A nanobody against an actinomycete SnoaL-like protein

A glutamate projects from a helix of the target, a SnoaL-like domain-containing protein from Actinomycetes, and hydrogen-bonds with CDR2 of the starting nanobody. Beside it lies a mostly nonpolar patch, covered by CDR3. All structures and binding outcomes here are computed, not measured.

Target sequence: MSQQNIELVRGGYQSFANGDTESLMALFDEDIEWVQPGESAVSGTYRGKAELGEFLVALAAKEPTISPRRFLADGETVIVLSEATIGGETGHSAEVYTIRNGKTMRVQVYGDTAMMERQYGRKPVAATG

Starting nanobody: QVQLQESGGGLVQPGGSLRLSCSASGSDSDVYPMGWYRQALGKQRELVANISLSGRINYIDSVKGRFTISRDNAKNMVYLQMNSLKPEDTAVYFCNAIAARGYNLLDAREYWGQGTQVTVSS

Predicted structure:
């Protein structure tokens, strides 16, 4: 169970690196929720495969190298500790996957939001007037 | 190969308005987010607004309520209506787009226009 979930998630990183979008998108549920933290141009909550696809294209446009380093699993949860190199800058993140019935239902990213803001451009600071 | 062409910059007084336009041409690719960044003299480039193909819109807080982004998906045009302009909005404004054939991640590329100057001064 946990090892099967780890291999499913590992396959997603391989598909992303290879540009195999069909295999990558097949791993997600139709109602996938992807949460990208921070205030970058790619930050936000993406619901469903159409929004996820747009997010993945936007993410890929900066040609990131994403290197999963450790996979941890407990029940329906897989946590991946990753390094990402974008624009010659390297940051670290954890991607927390929720998996049910062999499909990814949710991904919550905990990452280097400062690096993402530098590389993808910053969303607004809240205006107080 | 996508080419971005901006227009609509200029000199205006505080409180004035400008409308920036940008067209994306020269490609059989899908154009996903389009938007505007700006760079003031001596400062880093910052996102101003973007709009995705599916209609998700983001603004920086300092322009909310004053700027409106819109797009015409059939023409691959993006517009930035800038109202109630302030001296702090003075910058070079760059059109930006991400394009790829479908969701092909390997040919996803970011494209930039040449920039158009917006100057708000009395």
């Amino acid at each position: 169970m946990s090892q099967q979930n780890i291999e499913l998630v590992r396959g997603g990183y391989q598909s992303f690196a290879n540009g195999d979008t069909e295999s990558l998108m097949a791993l997600f549920d139709e109602d996938i929720e992807w949460v990208q933290p921070g205030e970058s141009a790619v930050s936000g909550t993406y619901r469903g495969k159409a929004e996820l696809g747009e997010f993945l294209v936007a993410l890929a446009a900066k040609e990131p190298t994403i290197s999963p380093r450790r996979f941890l699993a407990d029940g329906e949860t897989v946590i991946v500790l990753s390094e990402a190199t974008i624009g010659g800058e390297t940051g670290h993140s954890a991607e927390v996957y929720t998996i049910r019935n062999g499909k990814t239902m949710r991904v919550q990213v905990y990452g280097d939001t400062a690096m993402m803001e530098r590389q993808y451009g910053r969303k607004p600071v809240a205006a107080t007037g | 190969q996508v080419q971005l062409q901006e227009s609509g910059g200029g000199l205006v007084q505080p409180g004035g308005s400008l409308r920036l336009s940008c067209s994306a041409s020269g490609s059989d690719s899908d154009v996903y987010p389009m938007g505007w960044y700006r760079q003031a003299l001596g400062k880093q480039r910052e996102l101003v607004a973007n709009i995705s193909l599916s209609g998700r819109i983001n603004y920086i807080d300092s322009v909310k309520g004053r700027f409106t982004i819109s797009r015409d998906n059939a023409k691959n045009m993006v517009y930035l209506q800038m109202n109630s302009l302030k001296p702090e909005d003075t910058a070079v404004y760059f059109c930006n787009a991400i394009a790829a054939r479908g969701y092909n991640l390997l040919d996803a590329r970011e494209y930039w226009g040449q920039g158009t100057q917006v100057t708000v001064s009395s």

Numbering is sequential along each chain and follows no antibody scheme. The glutamate is target E54, and the patch includes target V57, A60 and A61. Each candidate is made from the running best, initially the starting nanobody.

The binder with N58D/A108S is predicted to bind less avidly than the running best. Beforehand, N58 in CDR2 has no stable partner, and A108 in CDR3 rests on target V57, A60 and A61. The candidate cannot be placed reliably, so contacts do not explain the loss. It is dropped.

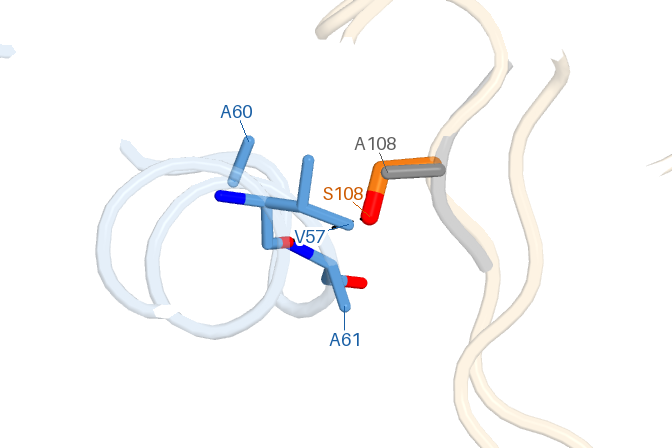
A108S, with the old side chain gray, the new one orange, and target V57, A60 and A61 blue. Throughout, dashed lines are the polar contacts of just the one model drawn; some don't hold up in repeat predictions, and the text doesn't count them.

For P33F/A108S, predicted binding is higher. In CDR1, P33 only grazes target A58, whereas F33 lies against both E54 and A58. Binder S108 keeps the alanine's contacts and adds a hydrogen bond to the backbone of target V57. Either the broader ring or the new hydroxyl could outweigh the lost backbone bond from binder L53 to target E54. Both replacements are carried forward.

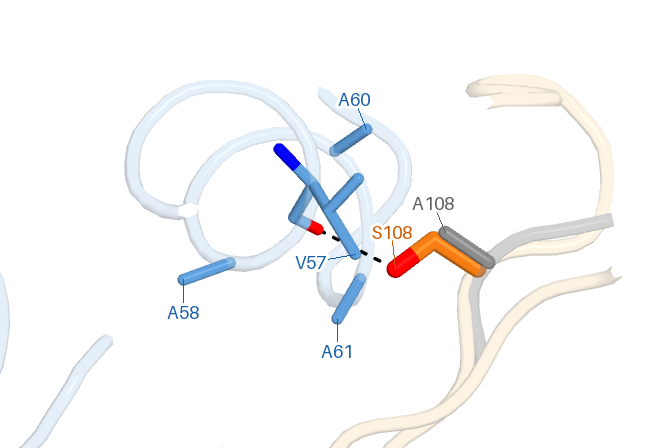
A108S beside target V57, A58, A60 and A61.

The candidate carrying F33W/S54P is predicted to underperform the running best. Although larger, W33 only skims target E54 and A58. In CDR2, S54 bonds to target E54 through backbone and side chain, while proline, lacking both amide hydrogen and hydroxyl, merely leans on it. Either change could be responsible, and neither is kept.

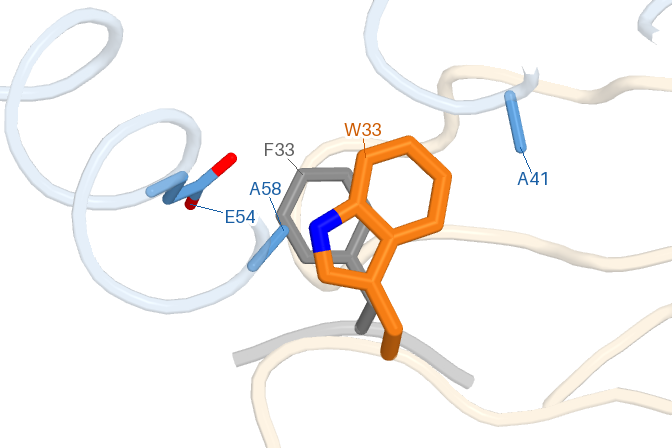
F33W beside target A41, E54 and A58.

The Y103S/S108P variant is expected to bind about the same. In CDR3, S103 keeps the backbone bond to target T21 but loses the tyrosine's packing on T21 and G53. Binder P108 still covers target V57, A60 and A61, without the serine's hydrogen bond. The pose shifts, and a new backbone bond from binder L105 to target T21 may compensate. The running best stands.

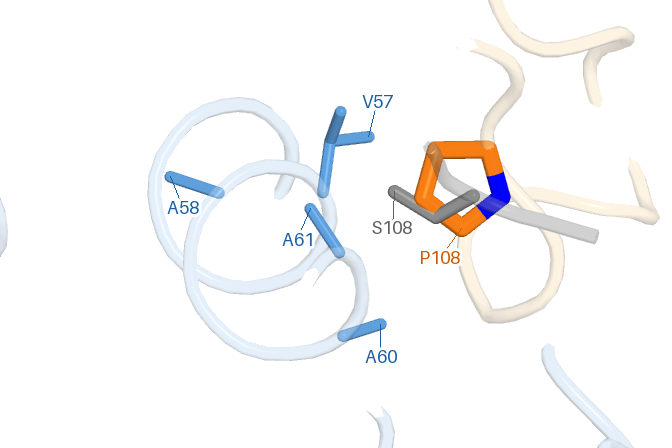
S108P beside target V57, A58, A60 and A61.

If you make L105F, predicted binding goes down. This CDR3 leucine sits against target F16, L56, V57 and A60, while phenylalanine meets T21, M25, G53 and V57 in a shifted pose. Binder Y103 loses its bond to target T21, and binder I98 and S108 stop packing against target V57. The ring seems to fit only at its neighbors' expense, so leucine stays.

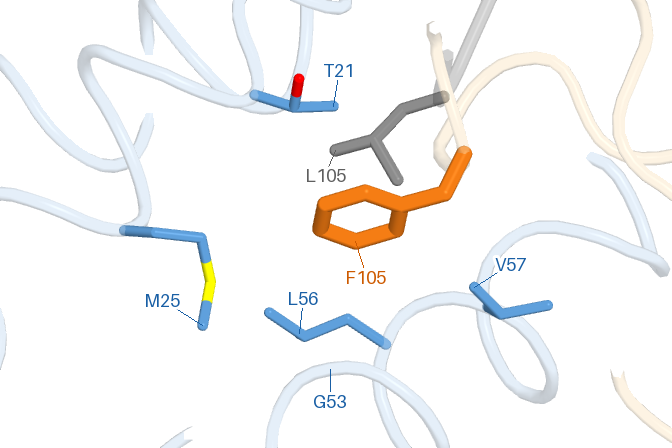
L105F near target T21, M25, G53, L56 and V57, with the old binder laid onto the new pose.

The binder with D28N/N58D is expected to bind more avidly than the running best. Position 28 in CDR1 has no lasting contact in either form. Binder D58 forms a salt bridge with target K123 that neutral asparagine could not, and framework L47 also reaches that lysine. The charge pair is the likelier cause, though it is not isolated, and N58D earlier belonged to a losing pair, so context probably matters. Both replacements are kept.

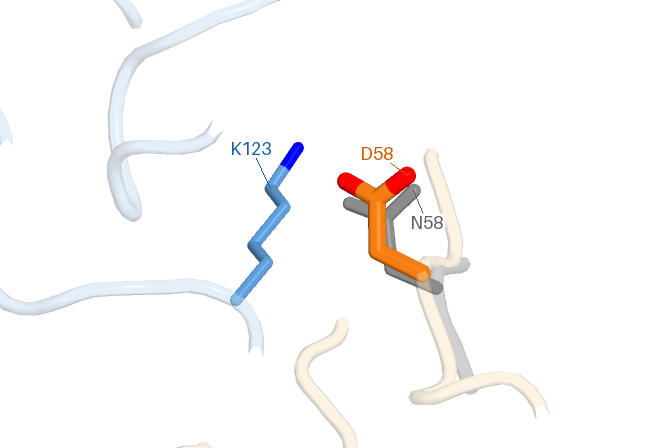
N58D beside target K123.

For S52D/Y103F, predicted binding is far lower, and no dependable pose emerges. In the running best, S52 in CDR2 hydrogen-bonds to target E54, and Y103 lies on target T21, G53 and V57. Phenylalanine preserves the ring, whereas aspartate would bring like charges together, which makes S52D the stronger suspect. Both are discarded.

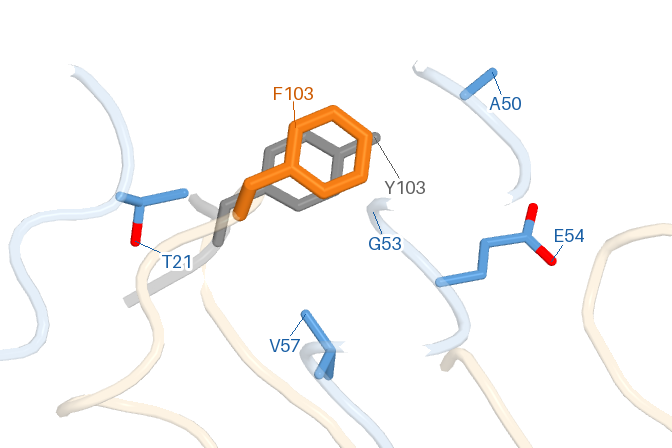
Y103F beside target T21, A50, G53, E54 and V57.

The candidate carrying S108N is predicted to fall far short of the running best, and its placement is uncertain. Serine fits against target V57, A60 and A61 while bonding to the helix backbone. Asparagine can also donate hydrogen bonds, but it is probably too large for so close an approach. Serine stays.

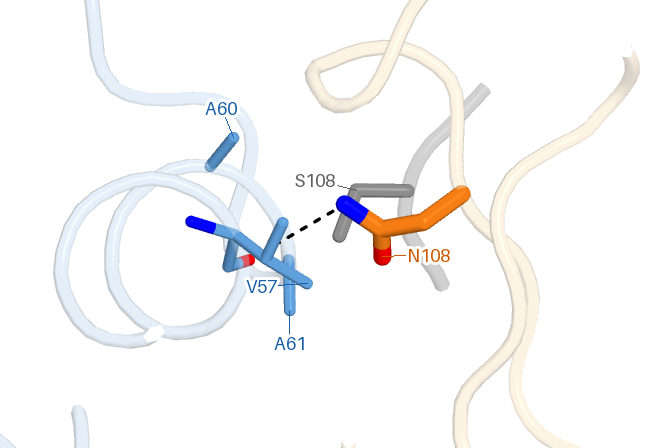
S108N beside target V57, A60 and A61.

The D58H/L105Q variant is expected to bind much worse. Histidine removes the negative charge facing target K123, and glutamine puts a polar amide where leucine meets target F16, L56, V57 and A60. Both are plausible costs, but there is no trustworthy pose to help separate them. Neither is kept.

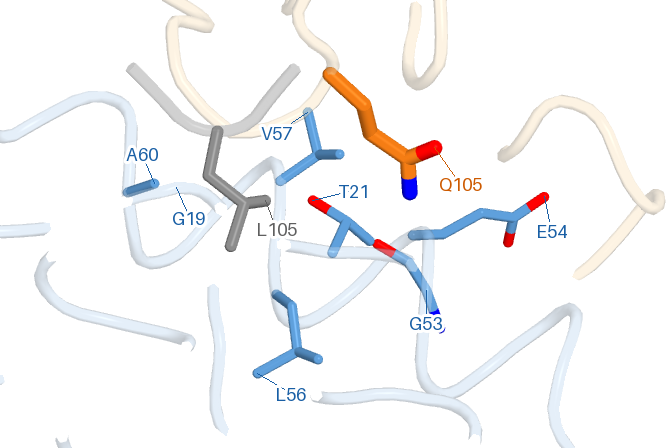
L105Q near target G19, T21, L56, V57 and A60, with the variant laid onto the earlier design's pose.

If you make S54R/S108K, predicted binding drops sharply. Long, positive side chains replace the serines that bond to target E54 and the V57 backbone. Arginine might seem a good partner for glutamate, but crowding at either position could override any attraction. No reliable pose confirms this, and both serines stay.

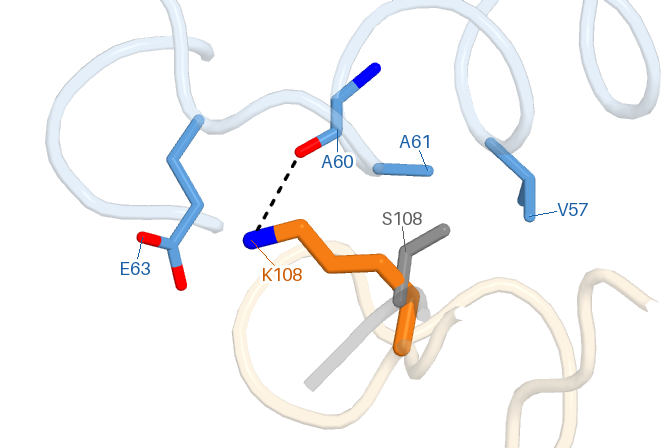
S108K beside target V57, A60, A61 and E63.

The binder with Y32P/Y103N is predicted to bind less avidly than the running best. In CDR1, P32 touches target V57 as the tyrosine does. Binder N103 gives up the contacts with target T21, G53 and V57, although its neighbor N104 gains hydrogen bonds to target G19 and T21. These trades do not clearly explain the loss, and proline may also strain CDR1. The pair is dropped.

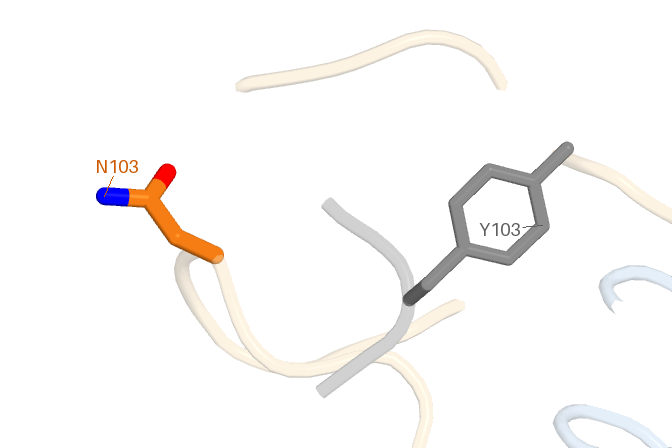
Y103N, with the old binder laid onto the new pose and no target residue near enough to draw.

For L105S/S108I, predicted binding is far lower. Serine at binder position 105 would offer little nonpolar surface to target F16, L56, V57 and A60. At 108, isoleucine trades the hydroxyl that bonds to target V57 for a branched side chain that may crowd the helix. The candidate finds no convincing placement, so the cause is unresolved, and neither replacement is kept.

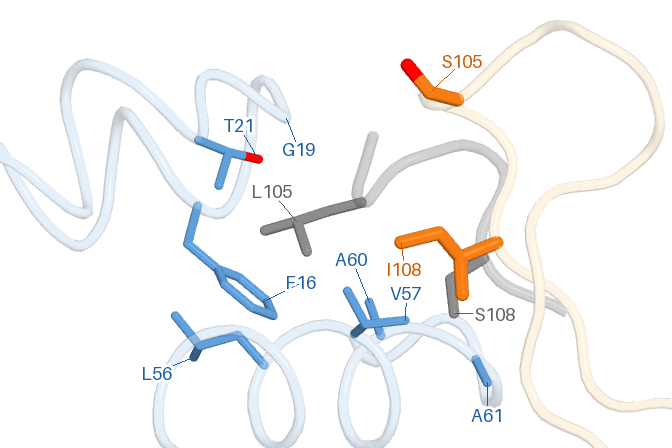
L105S/S108I near target F16, G19, T21, L56, V57, A60 and A61, with the variant laid onto the earlier design's pose.

The candidate carrying Y103G is predicted to outperform the running best. Glycine retains none of the tyrosine's contacts with target T21, G53 and V57, but the rest of CDR3 resettles. Binder N104 bonds to the backbone of target G19, and the backbones of binder L105 and L106 bond to target T21. L105 now covers target T21, M25, G53 and V57, while L106 covers target F16, G19 and L24. Framework D61 reaches target A126 and A127, though the salt bridge from binder D58 to target K123 is lost. Since serine and asparagine at 103 bring no gain in their pairs, glycine's flexibility may matter beyond simply removing the ring. The replacement is carried forward.

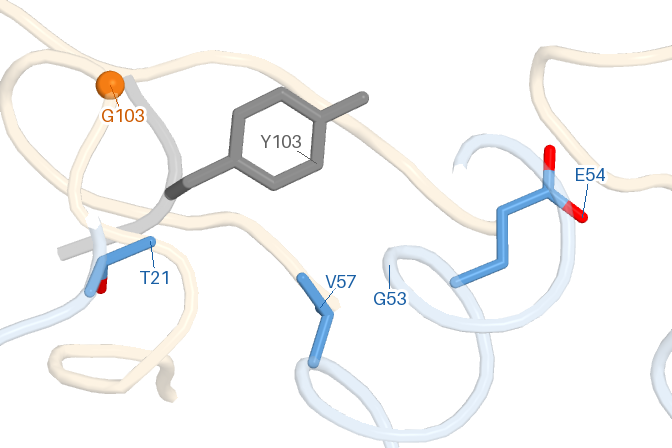
Y103G beside target T21, G53, E54 and V57.

The D30E/L105F variant is expected to bind much worse. Neither acid at position 30 in CDR1 engages the target consistently. Binder F105 adds target L56 to the leucine's partners but loses the backbone bond to target T21. The bonds from binder N104 to target T21 and from binder D61 to target A127 also disappear, which may cost more than the extra packing returns. The pair is dropped.

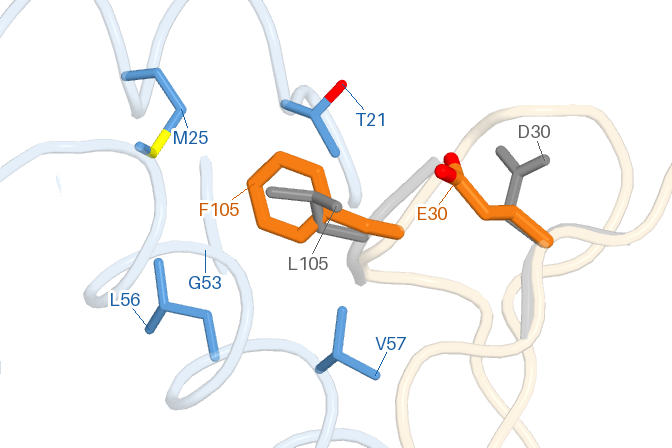
D30E/L105F, with target T21, M25, G53, L56 and V57.

If you make A99V/L105F, predicted binding falls steeply. Position 99 in CDR3 has no regular partner as alanine or valine. Binder F105 again lacks the backbone bond to target T21 and here also loses target M25, while binder D61 no longer bonds to target A127. The ring is the likelier cause, and neither replacement is kept.

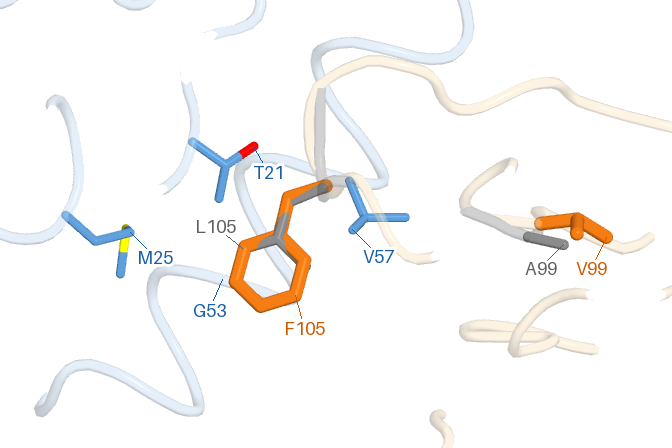
A99V/L105F, with target T21, M25, G53 and V57.

The binder with L105I/L106V is predicted to bind less avidly than the running best. Binder I105 keeps the backbone bond to target T21 and exchanges target G53 for L56. The shorter V106 still touches target F16 and G19 but loses L24 and its own bond to T21. Reduced reach, or branching next to the backbone at either position, could explain the decline. Both leucines stay.

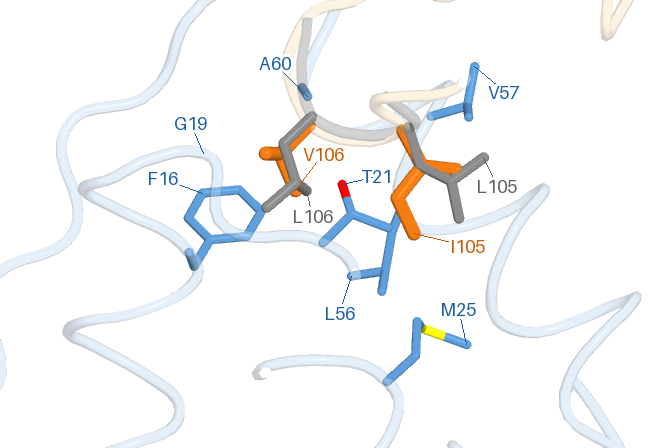
L105I/L106V beside target F16, G19, T21, M25, L56, V57 and A60.

For F33H/R56I, predicted binding is roughly steady. Binder H33 gives up packing on target A58 but adds a hydrogen bond to the backbone of target E54. In CDR2, R56 rests on target Y46, whereas I56 meets target E51. Binder D61 loses its hold on target A126 and A127. Gains and losses appear to cancel, and the running best stands.

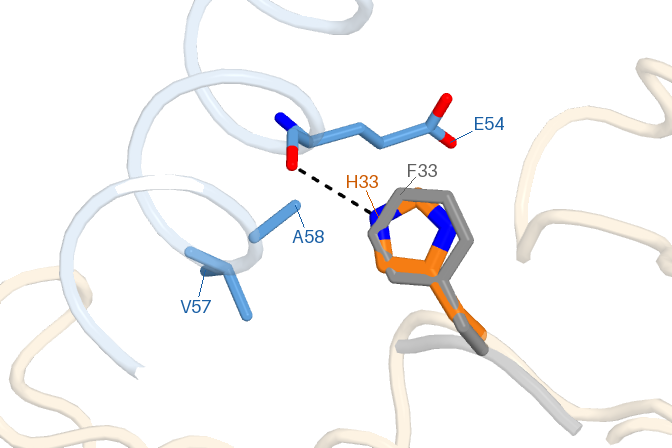
F33H beside target E54, V57 and A58.

The candidate carrying L105F alone, now with G103 in place, is predicted to underperform the running best by a wide margin. The ring exchanges target G53 for L56, and three hydrogen bonds go: from binder positions 104 and 105 to target T21, and from binder D61 to target A127. Phenylalanine is thus enough for a large loss, probably because its bulk keeps the loop from seating. Leucine stays.

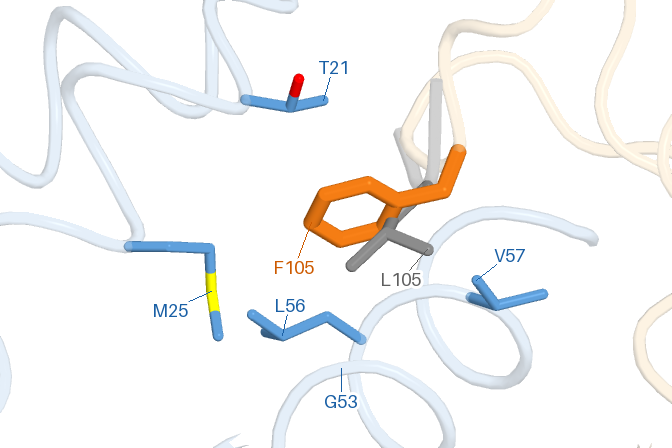
L105F beside target T21, M25, G53, L56 and V57.

The overall best carries D28N/P33F/N58D/Y103G/A108S. Its interface is confidently modelled, and it is predicted to bind far better than the starting nanobody.

Final nanobody: QVQLQESGGGLVQPGGSLRLSCSASGSNSDVYFMGWYRQALGKQRELVANISLSGRIDYIDSVKGRFTISRDNAKNMVYLQMNSLKPEDTAVYFCNAIAARGGNLLDSREYWGQGTQVTVSS

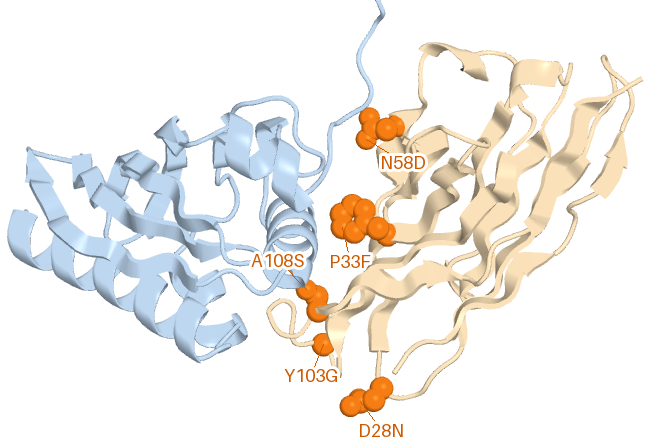
The final complex, with the target pale blue, the binder pale orange and the side chains that differ from the start as orange spheres.

The predictions favor a binder that offers target E54 small, neutral hydrogen-bond donors, here S52 and S54, with a modest ring such as F33 alongside. In CDR3, they favor glycine at 103, with N104, L105 and L106 bonding around target G19 and T21 and the two leucines covering the nearby nonpolar surface. Binder position 108 needs a compact side chain against target V57 and A61, and serine also bonds to their backbones. At the edges, binder E110 pairs with target K62, and binder D61 holds the target's tail. The clearest things to avoid are phenylalanine at 105 and asparagine at 108, each tested alone. Paired replacements argue, less directly, against an acid at 52, proline or arginine at 54, tryptophan at 33, polar side chains at 105, a shorter one at 106 and other bulky residues at 108.